Biochemist: A proline sits in a loop at the site on this target, a TIGR01244 family phosphatase from Hyphomicrobiales. What do we set against it?

Structural biologist: An antibody Fv, with heavy chain (HC) and light chain (LC) each numbered sequentially. Structures and outcomes here are all model predictions, so experiments might show different binding effects.

Biochemist: The target sequence is MTTGVDRGLPADMREIGESFAVSGQISLAHVRAIADAGFSVIICNRPDGEAPDQPGAAQIETEARRLGLAFHYIPVFHSGLTSENVEATRRAVSQADGPIFAYCRSGARSSNLHALTMS

The starting Fv is VH: EVQLVESGGALVQPGRSLRLSCAASGFDLEDTRMHWVRQAPGKGLEWVSGIWGPNEFAGYADSVKGRFTISRDNAKNSLYLQVNSLRAEDTALYYCVKPRPRKPVPDSDAPPNSYWGQGTLVTVSS VL: DIVMTQFPLSLPVTPGEPASISCRSSQSPFIINGKNFFDWYLQKPGQSPQLLIYLTSNRASGVPDRFSGSGSGTDFTLKISRVEAEDVGVYYCMQMIRGLTFGQGTRLEIK

A model of the two together, with the target as the first chain:
Amino acid sequence: MTTGVDRGLPADMREIGESFAVSGQISLAHVRAIADAGFSVIICNRPDGEAPDQPGAAQIETEARRLGLAFHYIPVFHSGLTSENVEATRRAVSQADGPIFAYCRSGARSSNLHALTMS
Amino acid sequence: EVQLVESGGALVQPGRSLRLSCAASGFDLEDTRMHWVRQAPGKGLEWVSGIWGPNEFAGYADSVKGRFTISRDNAKNSLYLQVNSLRAEDTALYYCVKPRPRKPVPDSDAPPNSYWGQGTLVTVSS
Amino acid sequence: DIVMTQFPLSLPVTPGEPASISCRSSQSPFIINGKNFFDWYLQKPGQSPQLLIYLTSNRASGVPDRFSGSGSGTDFTLKISRVEAEDVGVYYCMQMIRGLTFGQGTRLEIK
Repeated sequence: MTTGVDRGLPADMREIGESFAVSGQISLAHVRAIADAGFSVIICNRPDGEAPDQPGAAQIETEARRLGLAFHYIPVFHSGLTSENVEATRRAVSQADGPIFAYCRSGARSSNLHALTMS
Repeated sequence: EVQLVESGGALVQPGRSLRLSCAASGFDLEDTRMHWVRQAPGKGLEWVSGIWGPNEFAGYADSVKGRFTISRDNAKNSLYLQVNSLRAEDTALYYCVKPRPRKPVPDSDAPPNSYWGQGTLVTVSS
Repeated sequence: DIVMTQFPLSLPVTPGEPASISCRSSQSPFIINGKNFFDWYLQKPGQSPQLLIYLTSNRASGVPDRFSGSGSGTDFTLKISRVEAEDVGVYYCMQMIRGLTFGQGTRLEIK
């Protein structure tokens, strides 16, 4: 398979399910590549303000919507995954009309939330 | 039963405008991706435009961008294509299309399928 | 832009013979676990197009098992194990990445 880097996708992107991929923090340029790769949804699991150079969720959302992607802000805080996180993710998955791309700082929180949502 | 019925095609001169309509039944148009696909006489299928997402994002083929506008009226369950500044190369049968879901959904609803109307003919002739 | 190229463009077949249609995409439609947005359509004479194969190899509702699809990377194939008279029409490959990108079509005819 062609790697995601060849298509401008985040180098640390990994597939964790048939219709689900995760990565660490994405840039605005990555949003274009995510849309062009055929993803339908972006989920931001990174709370705003974790790092000074972090793009805000609203900036990513604006670019995602400009490119025809659905966007969900489902922040996972250091206090851990919550039932509200799982419920919001289930709604996003049920509404999705295609593959989902989720991110946080490293992708680990996004991956863990996916595992709980799919159980 | 899913049905799509197109209308509004006509014989027109270059530079004129038309509004194509697609009446949908058997599903909620608001919840689905919808497209217009055209087929010139004796030619292949060409995607023209699509509308999707909760924010009604619209996409267009380069050949029609700036001249065509897709829209929908969820209350009337209808899809529209405003076709402006028509050219001879826009002559085609225009289909309204409900594509299959972008991923298979394993539920008890209908199996994955796509639905096309019978088309509405636009002829642009000087 | 994605370009879908079909071979052959014209395919005369004797009834009962197998048929094979190829499609090459300028960009791989595979994005997740080998899954993709690659479909085949059939347009019978005088009819609207109908979905034949979805996600490379799955038959749509009502499609006989003599139709099969396969592919990997940028190369995809539709096979008909034994062509019947009702199989006449134009076959299109299609990639549903954002919009709908069709190949040029392959006209299957009985000779």

Where do they meet?

Structural biologist: The proline is target P99, touched by LC I32 and LC F37. HC R33 and HC R102 engage target D97, while HC W52 and HC F57 lie by target G68. Each trial mutates the best design so far, the parent.

Biochemist: Trial 1 has F to D at HC position 57 and I to V at LC position 32. What happens?

Structural biologist: Computed binding goes down sharply, with no reliable pose. HC F57, in CDR-H2, rests on target R66, L67 and G68, and LC I32, in CDR-L1, covers a patch including F20, F39 and P99. Both replacements are smaller and one is charged, so lost nonpolar packing is a plausible cause.

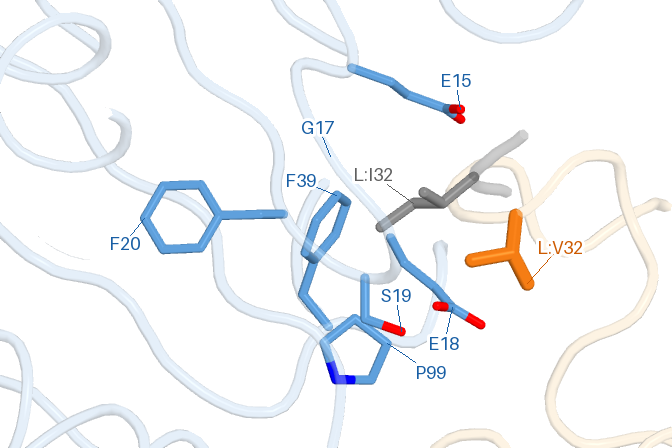
LC I to V at position 32 near target F20, F39 and P99, with the old side chain gray, the new orange and the target blue. These views use one predicted model apiece and draw its polar contacts as dashes; the description keeps to bonds found in a majority of the models.

Biochemist: Trial 2 pairs R to I at HC position 33 with S to W at LC position 28.

Structural biologist: It scores far below the parent, and the model cannot place it with confidence. Isoleucine cannot keep HC R33's salt bridge to target D97. Tryptophan may also crowd the spot where LC S28's backbone hydrogen-bonds to target R7.

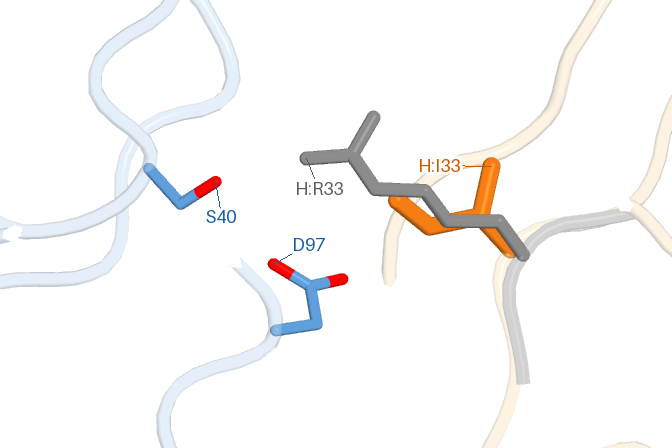
HC R to I at position 33, overlaid on the parent's pose, with target S40 and D97.

Biochemist: And trial 3, K to H at HC position 103 with F to V at LC position 37?

Structural biologist: That is predicted to be strongly deleterious, again without a dependable pose. HC K103, in CDR-H3, lies against target G98, and LC F37 covers G38 and P99. Valine probably lacks the ring's reach, though either mutation could be responsible.

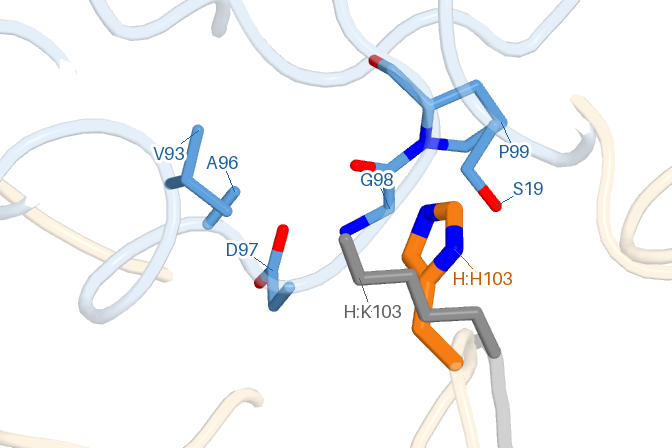
HC K to H at position 103, overlaid on the parent's pose, with target D97, G98 and P99.

Biochemist: Trial 4 makes I to L at LC position 32 and F to Y at LC position 37.

Structural biologist: The pair is computed to be unfavorable. Leucine keeps target E15, S19 and P99 but loses E18, F20 and F39, while tyrosine loses G38. New HC contacts with target S19, G38 and S40 apparently do not compensate.

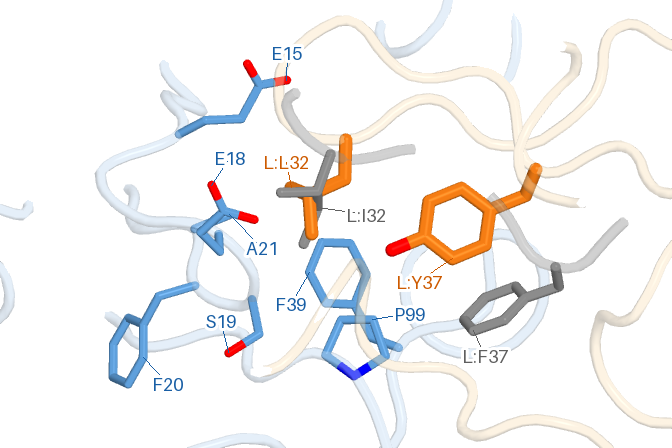
LC I to L at position 32 and F to Y at position 37, with target F20, F39 and P99.

Biochemist: What about trial 5: R to I at HC position 33, F to L at LC position 37, and R to F at LC position 98?

Structural biologist: This design is far less likely to bind, by the model, and has no trustworthy pose. It removes the salt bridge to target D97, the ring over P99, and the CDR-L3 arginine that hydrogen-bonds to target L67's backbone. Their effects cannot be separated.

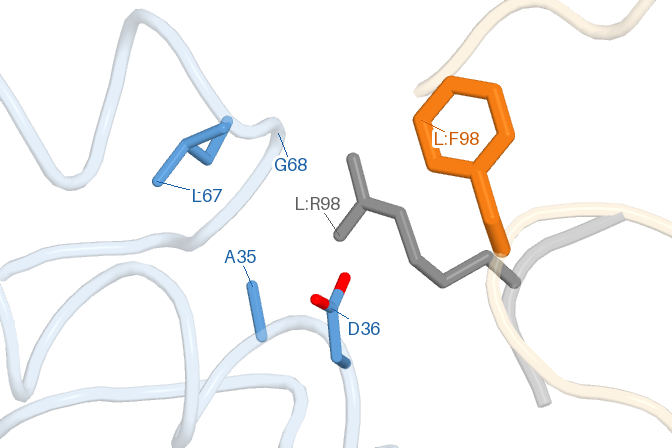
LC R to F at position 98, overlaid on the parent's pose, with target A35, D36 and L67.

Biochemist: Trial 6 combines F to L at LC position 30 with I to V at LC position 32.

Structural biologist: Computed binding falls steeply, and the placement is uncertain. LC F30 touches target M1 in the parent, and LC I32 covers the F20 patch. Shrinking both may leave CDR-L1 too little nonpolar surface.

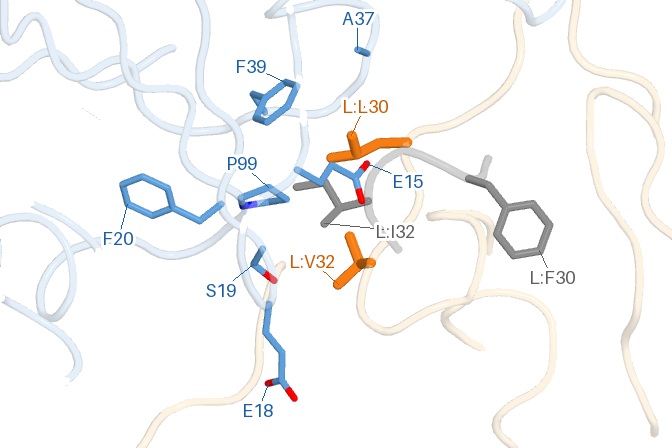
LC F to L at position 30 and I to V at position 32, with target F20, A37 and F39.

Biochemist: In trial 7, it is Q to E at LC position 27 and I to L at LC position 32.

Structural biologist: It scores below the parent, still the starting design. The glutamate loses glutamine's contact with target R7, and leucine again lets go of E18, F20 and F39. That recurring loss suggests isoleucine's branching fits better.

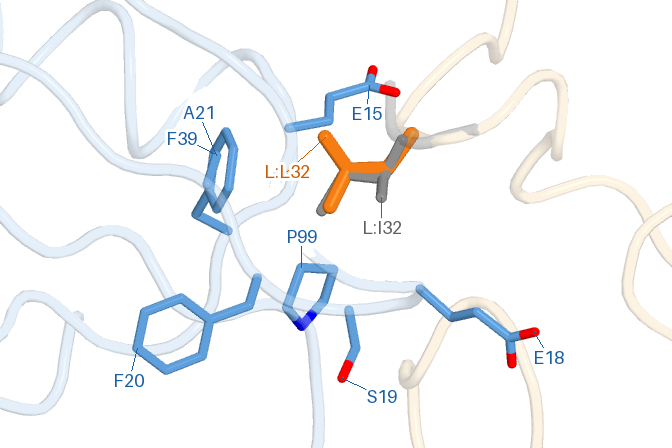
LC I to L at position 32, with target E18, F20 and F39.

Biochemist: Trial 8 brings T to R at HC position 32 and N to F at LC position 33.

Structural biologist: This is predicted to be beneficial and becomes the parent. LC N33 only grazes target E18, whereas phenylalanine spreads over E15, E18, S19, F20, F39 and P99, and its backbone hydrogen-bonds to E15. The pose shifts, with HC R33 now bonding to target G68's backbone and HC F57 moving to R65. HC R32, formerly out of contact, just brushes target Q95. The ring on that partly nonpolar patch is the likelier cause, but it is not isolated.

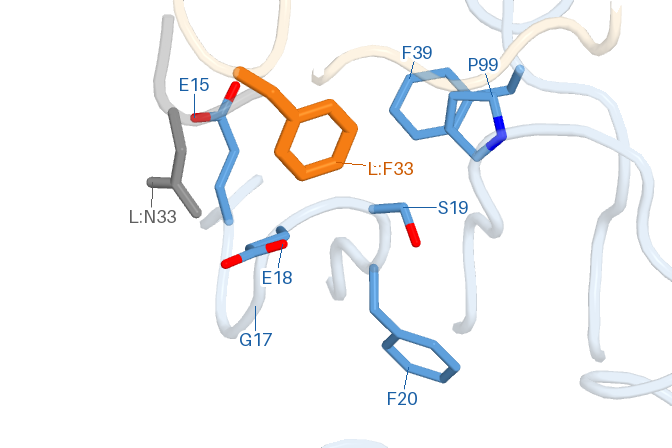
LC N to F at position 33, with target E15, F20, F39 and P99.

Biochemist: Trial 9 has P to G at HC position 54, Q to E at LC position 27, and S to A at LC position 28.

Structural biologist: Computed binding goes up, and all three are carried forward. LC A28 keeps the backbone hydrogen bond to target R7, which needs no serine hydroxyl, and LC I32 gains target G38. HC position 54 stays out of contact, and LC E27 has no steady partner where glutamine grazed R7. The contacts hardly explain the gain.

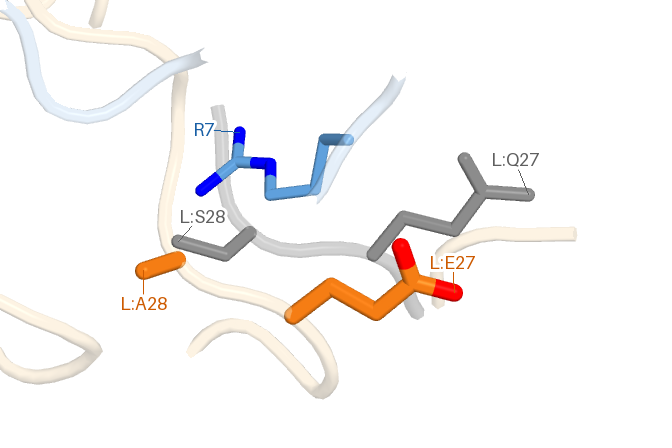
LC Q to E at position 27 and S to A at position 28, with target R7.

Biochemist: How does trial 10 fare, with P to V at HC position 104 and R to E at LC position 98?

Structural biologist: It is computed to be favorable, making it the new parent. Valine keeps proline's contacts with target S19 and P99. HC R102 gains a backbone hydrogen bond to target D97, HC V105 reaches E18, and LC F37 gains P99. LC E98 has no steady contact, so arginine's salt bridge to target D36 goes, along with its closeness to the positive target R32. A freer CDR-H3 backbone or less repulsion could explain the result.

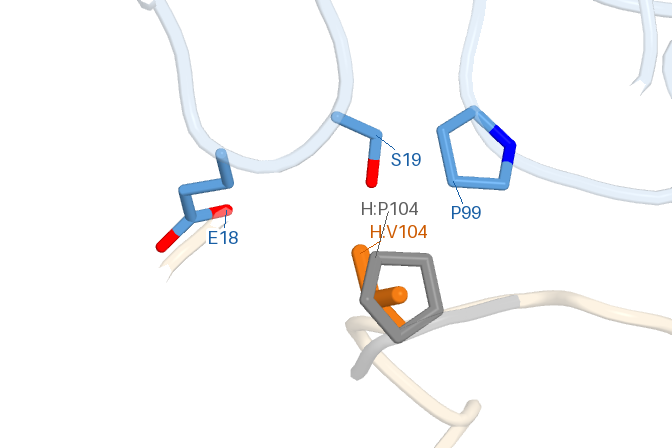
HC P to V at position 104, with target E18, S19 and P99.

Biochemist: Trial 11 makes R to H at HC position 102 and V to R at HC position 104.

Structural biologist: The variant scores far below the parent, with no credible pose. HC R102 holds target D97 through its backbone, and HC V104 sits on S19 and P99. A long, charged side chain may fit that spot poorly, or histidine may disturb the loop.

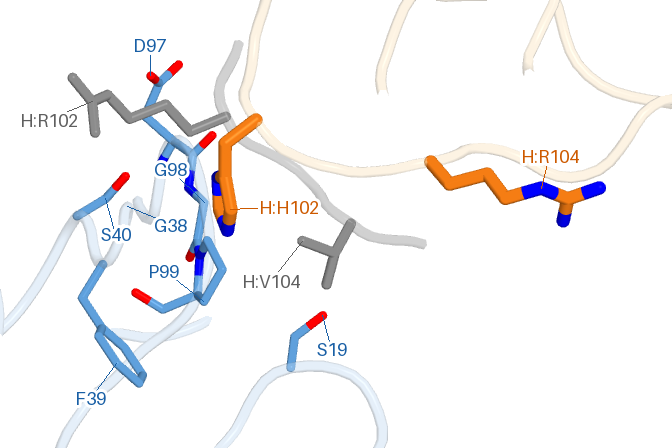
HC R to H at position 102 and V to R at position 104, overlaid on the parent's pose, with target S19, D97 and P99.

Biochemist: And trial 12, K to N at HC position 103 with F to N at LC position 37?

Structural biologist: By the model, it is much less likely to bind, and no firm pose emerges. HC K103 pairs backbone to backbone with target D97, which asparagine could in principle do too. A small amide, however, is probably poor cover for target G38 and P99 in place of LC F37.

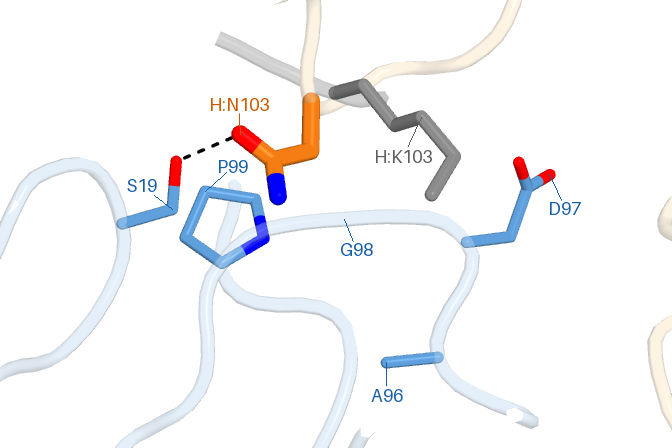
HC K to N at position 103, with target A96, D97 and G98.

Biochemist: Trial 13 has D to Y at HC position 31, F to Y at LC position 37, and E to R at LC position 98.

Structural biologist: Together they are predicted to be strongly deleterious. LC R98 regains its salt bridge to target D36 but again sits near the like-charged target R32. LC Y37 loses G38 and only skims P99, and HC R102 loses its added bond to D97. HC position 31 has no steady contact either way.

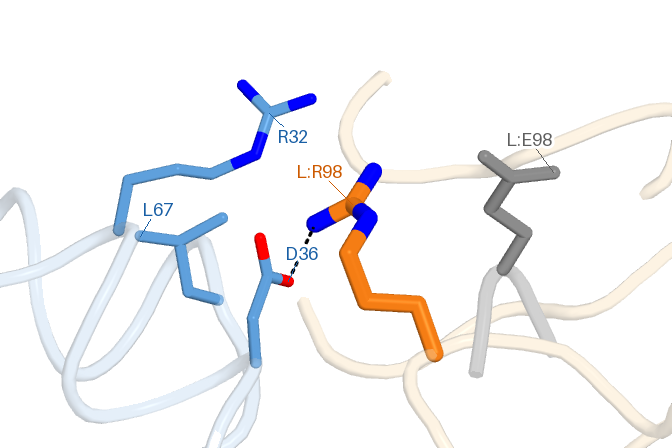
LC E to R at position 98, with target R32, D36 and L67.

Biochemist: Trial 14 pairs D to Y at HC position 31 with K to R at HC position 103.

Structural biologist: Computed binding drops a long way. HC Y31 stays off the target, while arginine loses lysine's backbone pairing with target D97 and merely grazes A96, D97 and G98. HC R102's added bond goes too, and CDR-L1 loses target G4 and an LC I32 contact with G38.

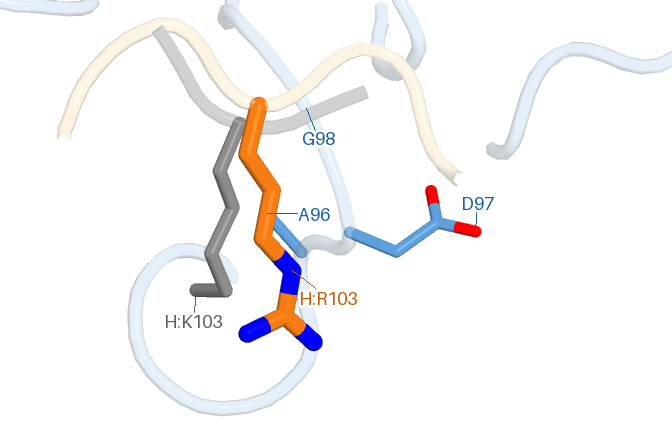
HC K to R at position 103, with target A96, D97 and G98.

Biochemist: What of trial 15, D to Y at HC position 31 and I to R at LC position 31?

Structural biologist: It is computed to be very unfavorable. LC I31 lightly touches target T3 and E15, but neither new residue makes steady contact. HC R102 trades its added D97 bond for contacts with target A35 and G38, and LC F37 loses P99. HC Y31 recurs in these large drops, so it may act indirectly, though it never appears alone.

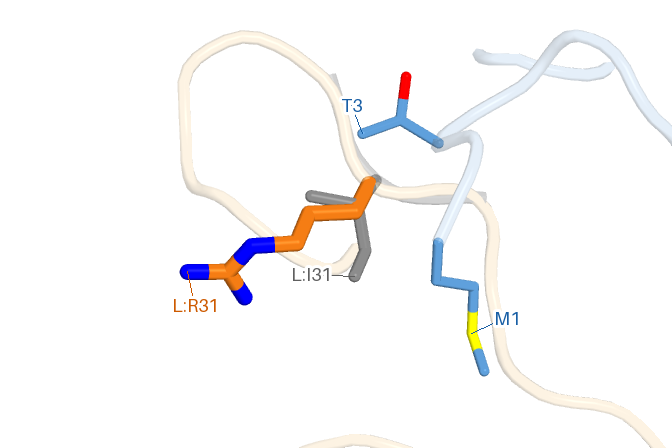
LC I to R at position 31, with target M1 and T3.

Biochemist: Trial 16 takes K to R at HC position 103 and F to L at LC position 30.

Structural biologist: This scores well below the parent, a large loss. LC F30 spans target G4, R7, L9, D36 and A37, whereas leucine reaches only R7 and A37. HC R103 keeps the D97 pairing this time and bonds to target A96's backbone, yet HC R102's added bond disappears. The smaller LC footprint may contribute.

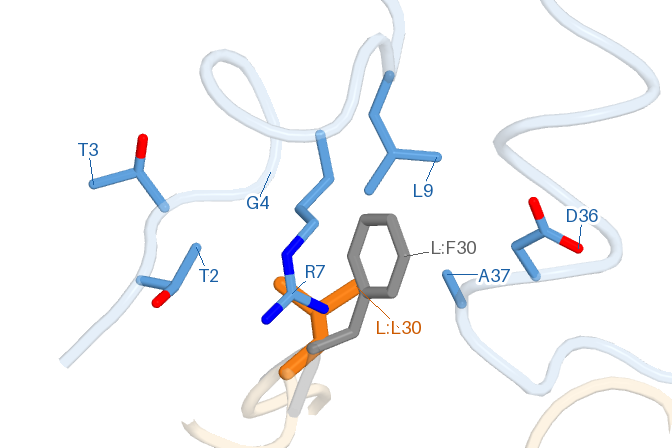
LC F to L at position 30, with target G4, R7, L9 and A37.

Biochemist: Trial 17 has W to Y at HC position 52 and F to Y at LC position 37.

Structural biologist: The predicted effect is strongly deleterious. HC W52, in CDR-H2, covers target L67 and G68, but the smaller tyrosine keeps only G68. LC Y37 loses P99, and HC R102 again loses its added bond. Tyrosine at LC position 37 covers less each time it appears, suggesting its hydroxyl fits poorly.

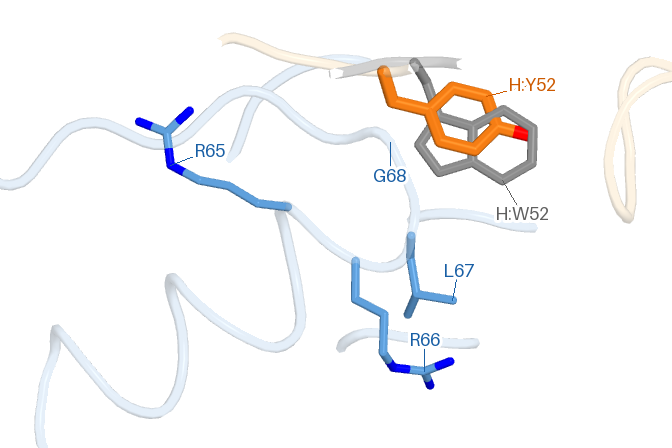
HC W to Y at position 52, with target L67 and G68.

Biochemist: Which design is best overall?

Structural biologist: The one from trial 10, carrying the mutations of trials 8, 9 and 10. Its predicted binding is far above the start, with a confidently modelled interface in which LC E27 does form a salt bridge with target R7.

Its sequence is VH: EVQLVESGGALVQPGRSLRLSCAASGFDLEDRRMHWVRQAPGKGLEWVSGIWGGNEFAGYADSVKGRFTISRDNAKNSLYLQVNSLRAEDTALYYCVKPRPRKVVPDSDAPPNSYWGQGTLVTVSS VL: DIVMTQFPLSLPVTPGEPASISCRSSEAPFIIFGKNFFDWYLQKPGQSPQLLIYLTSNRASGVPDRFSGSGSGTDFTLKISRVEAEDVGVYYCMQMIEGLTFGQGTRLEIK

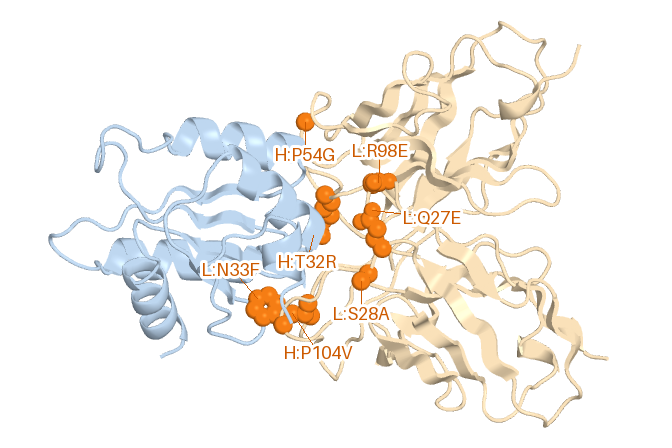
The final complex, with the target pale blue, the Fv pale orange and side chains that differ from the start as orange spheres.

Biochemist: So what does this target want?

Structural biologist: The predictions favor nonpolar cover from CDR-L1: phenylalanine at LC position 33 over target F20, F39 and P99, isoleucine at 32 beside it, phenylalanine at 37 on G38 and P99, and another at 30 near L9 and A37. They favor HC R102 and HC K103 pairing their backbones with target D97, a compact HC V104 on P99, and HC R33, W52 and F57 along target R65 to G68.

They disfavor shrinking those nonpolar side chains, making LC position 37 more polar, and possibly tyrosine at HC position 31 or a positive charge near target R32. Since every mutation comes with others, these preferences remain inferences.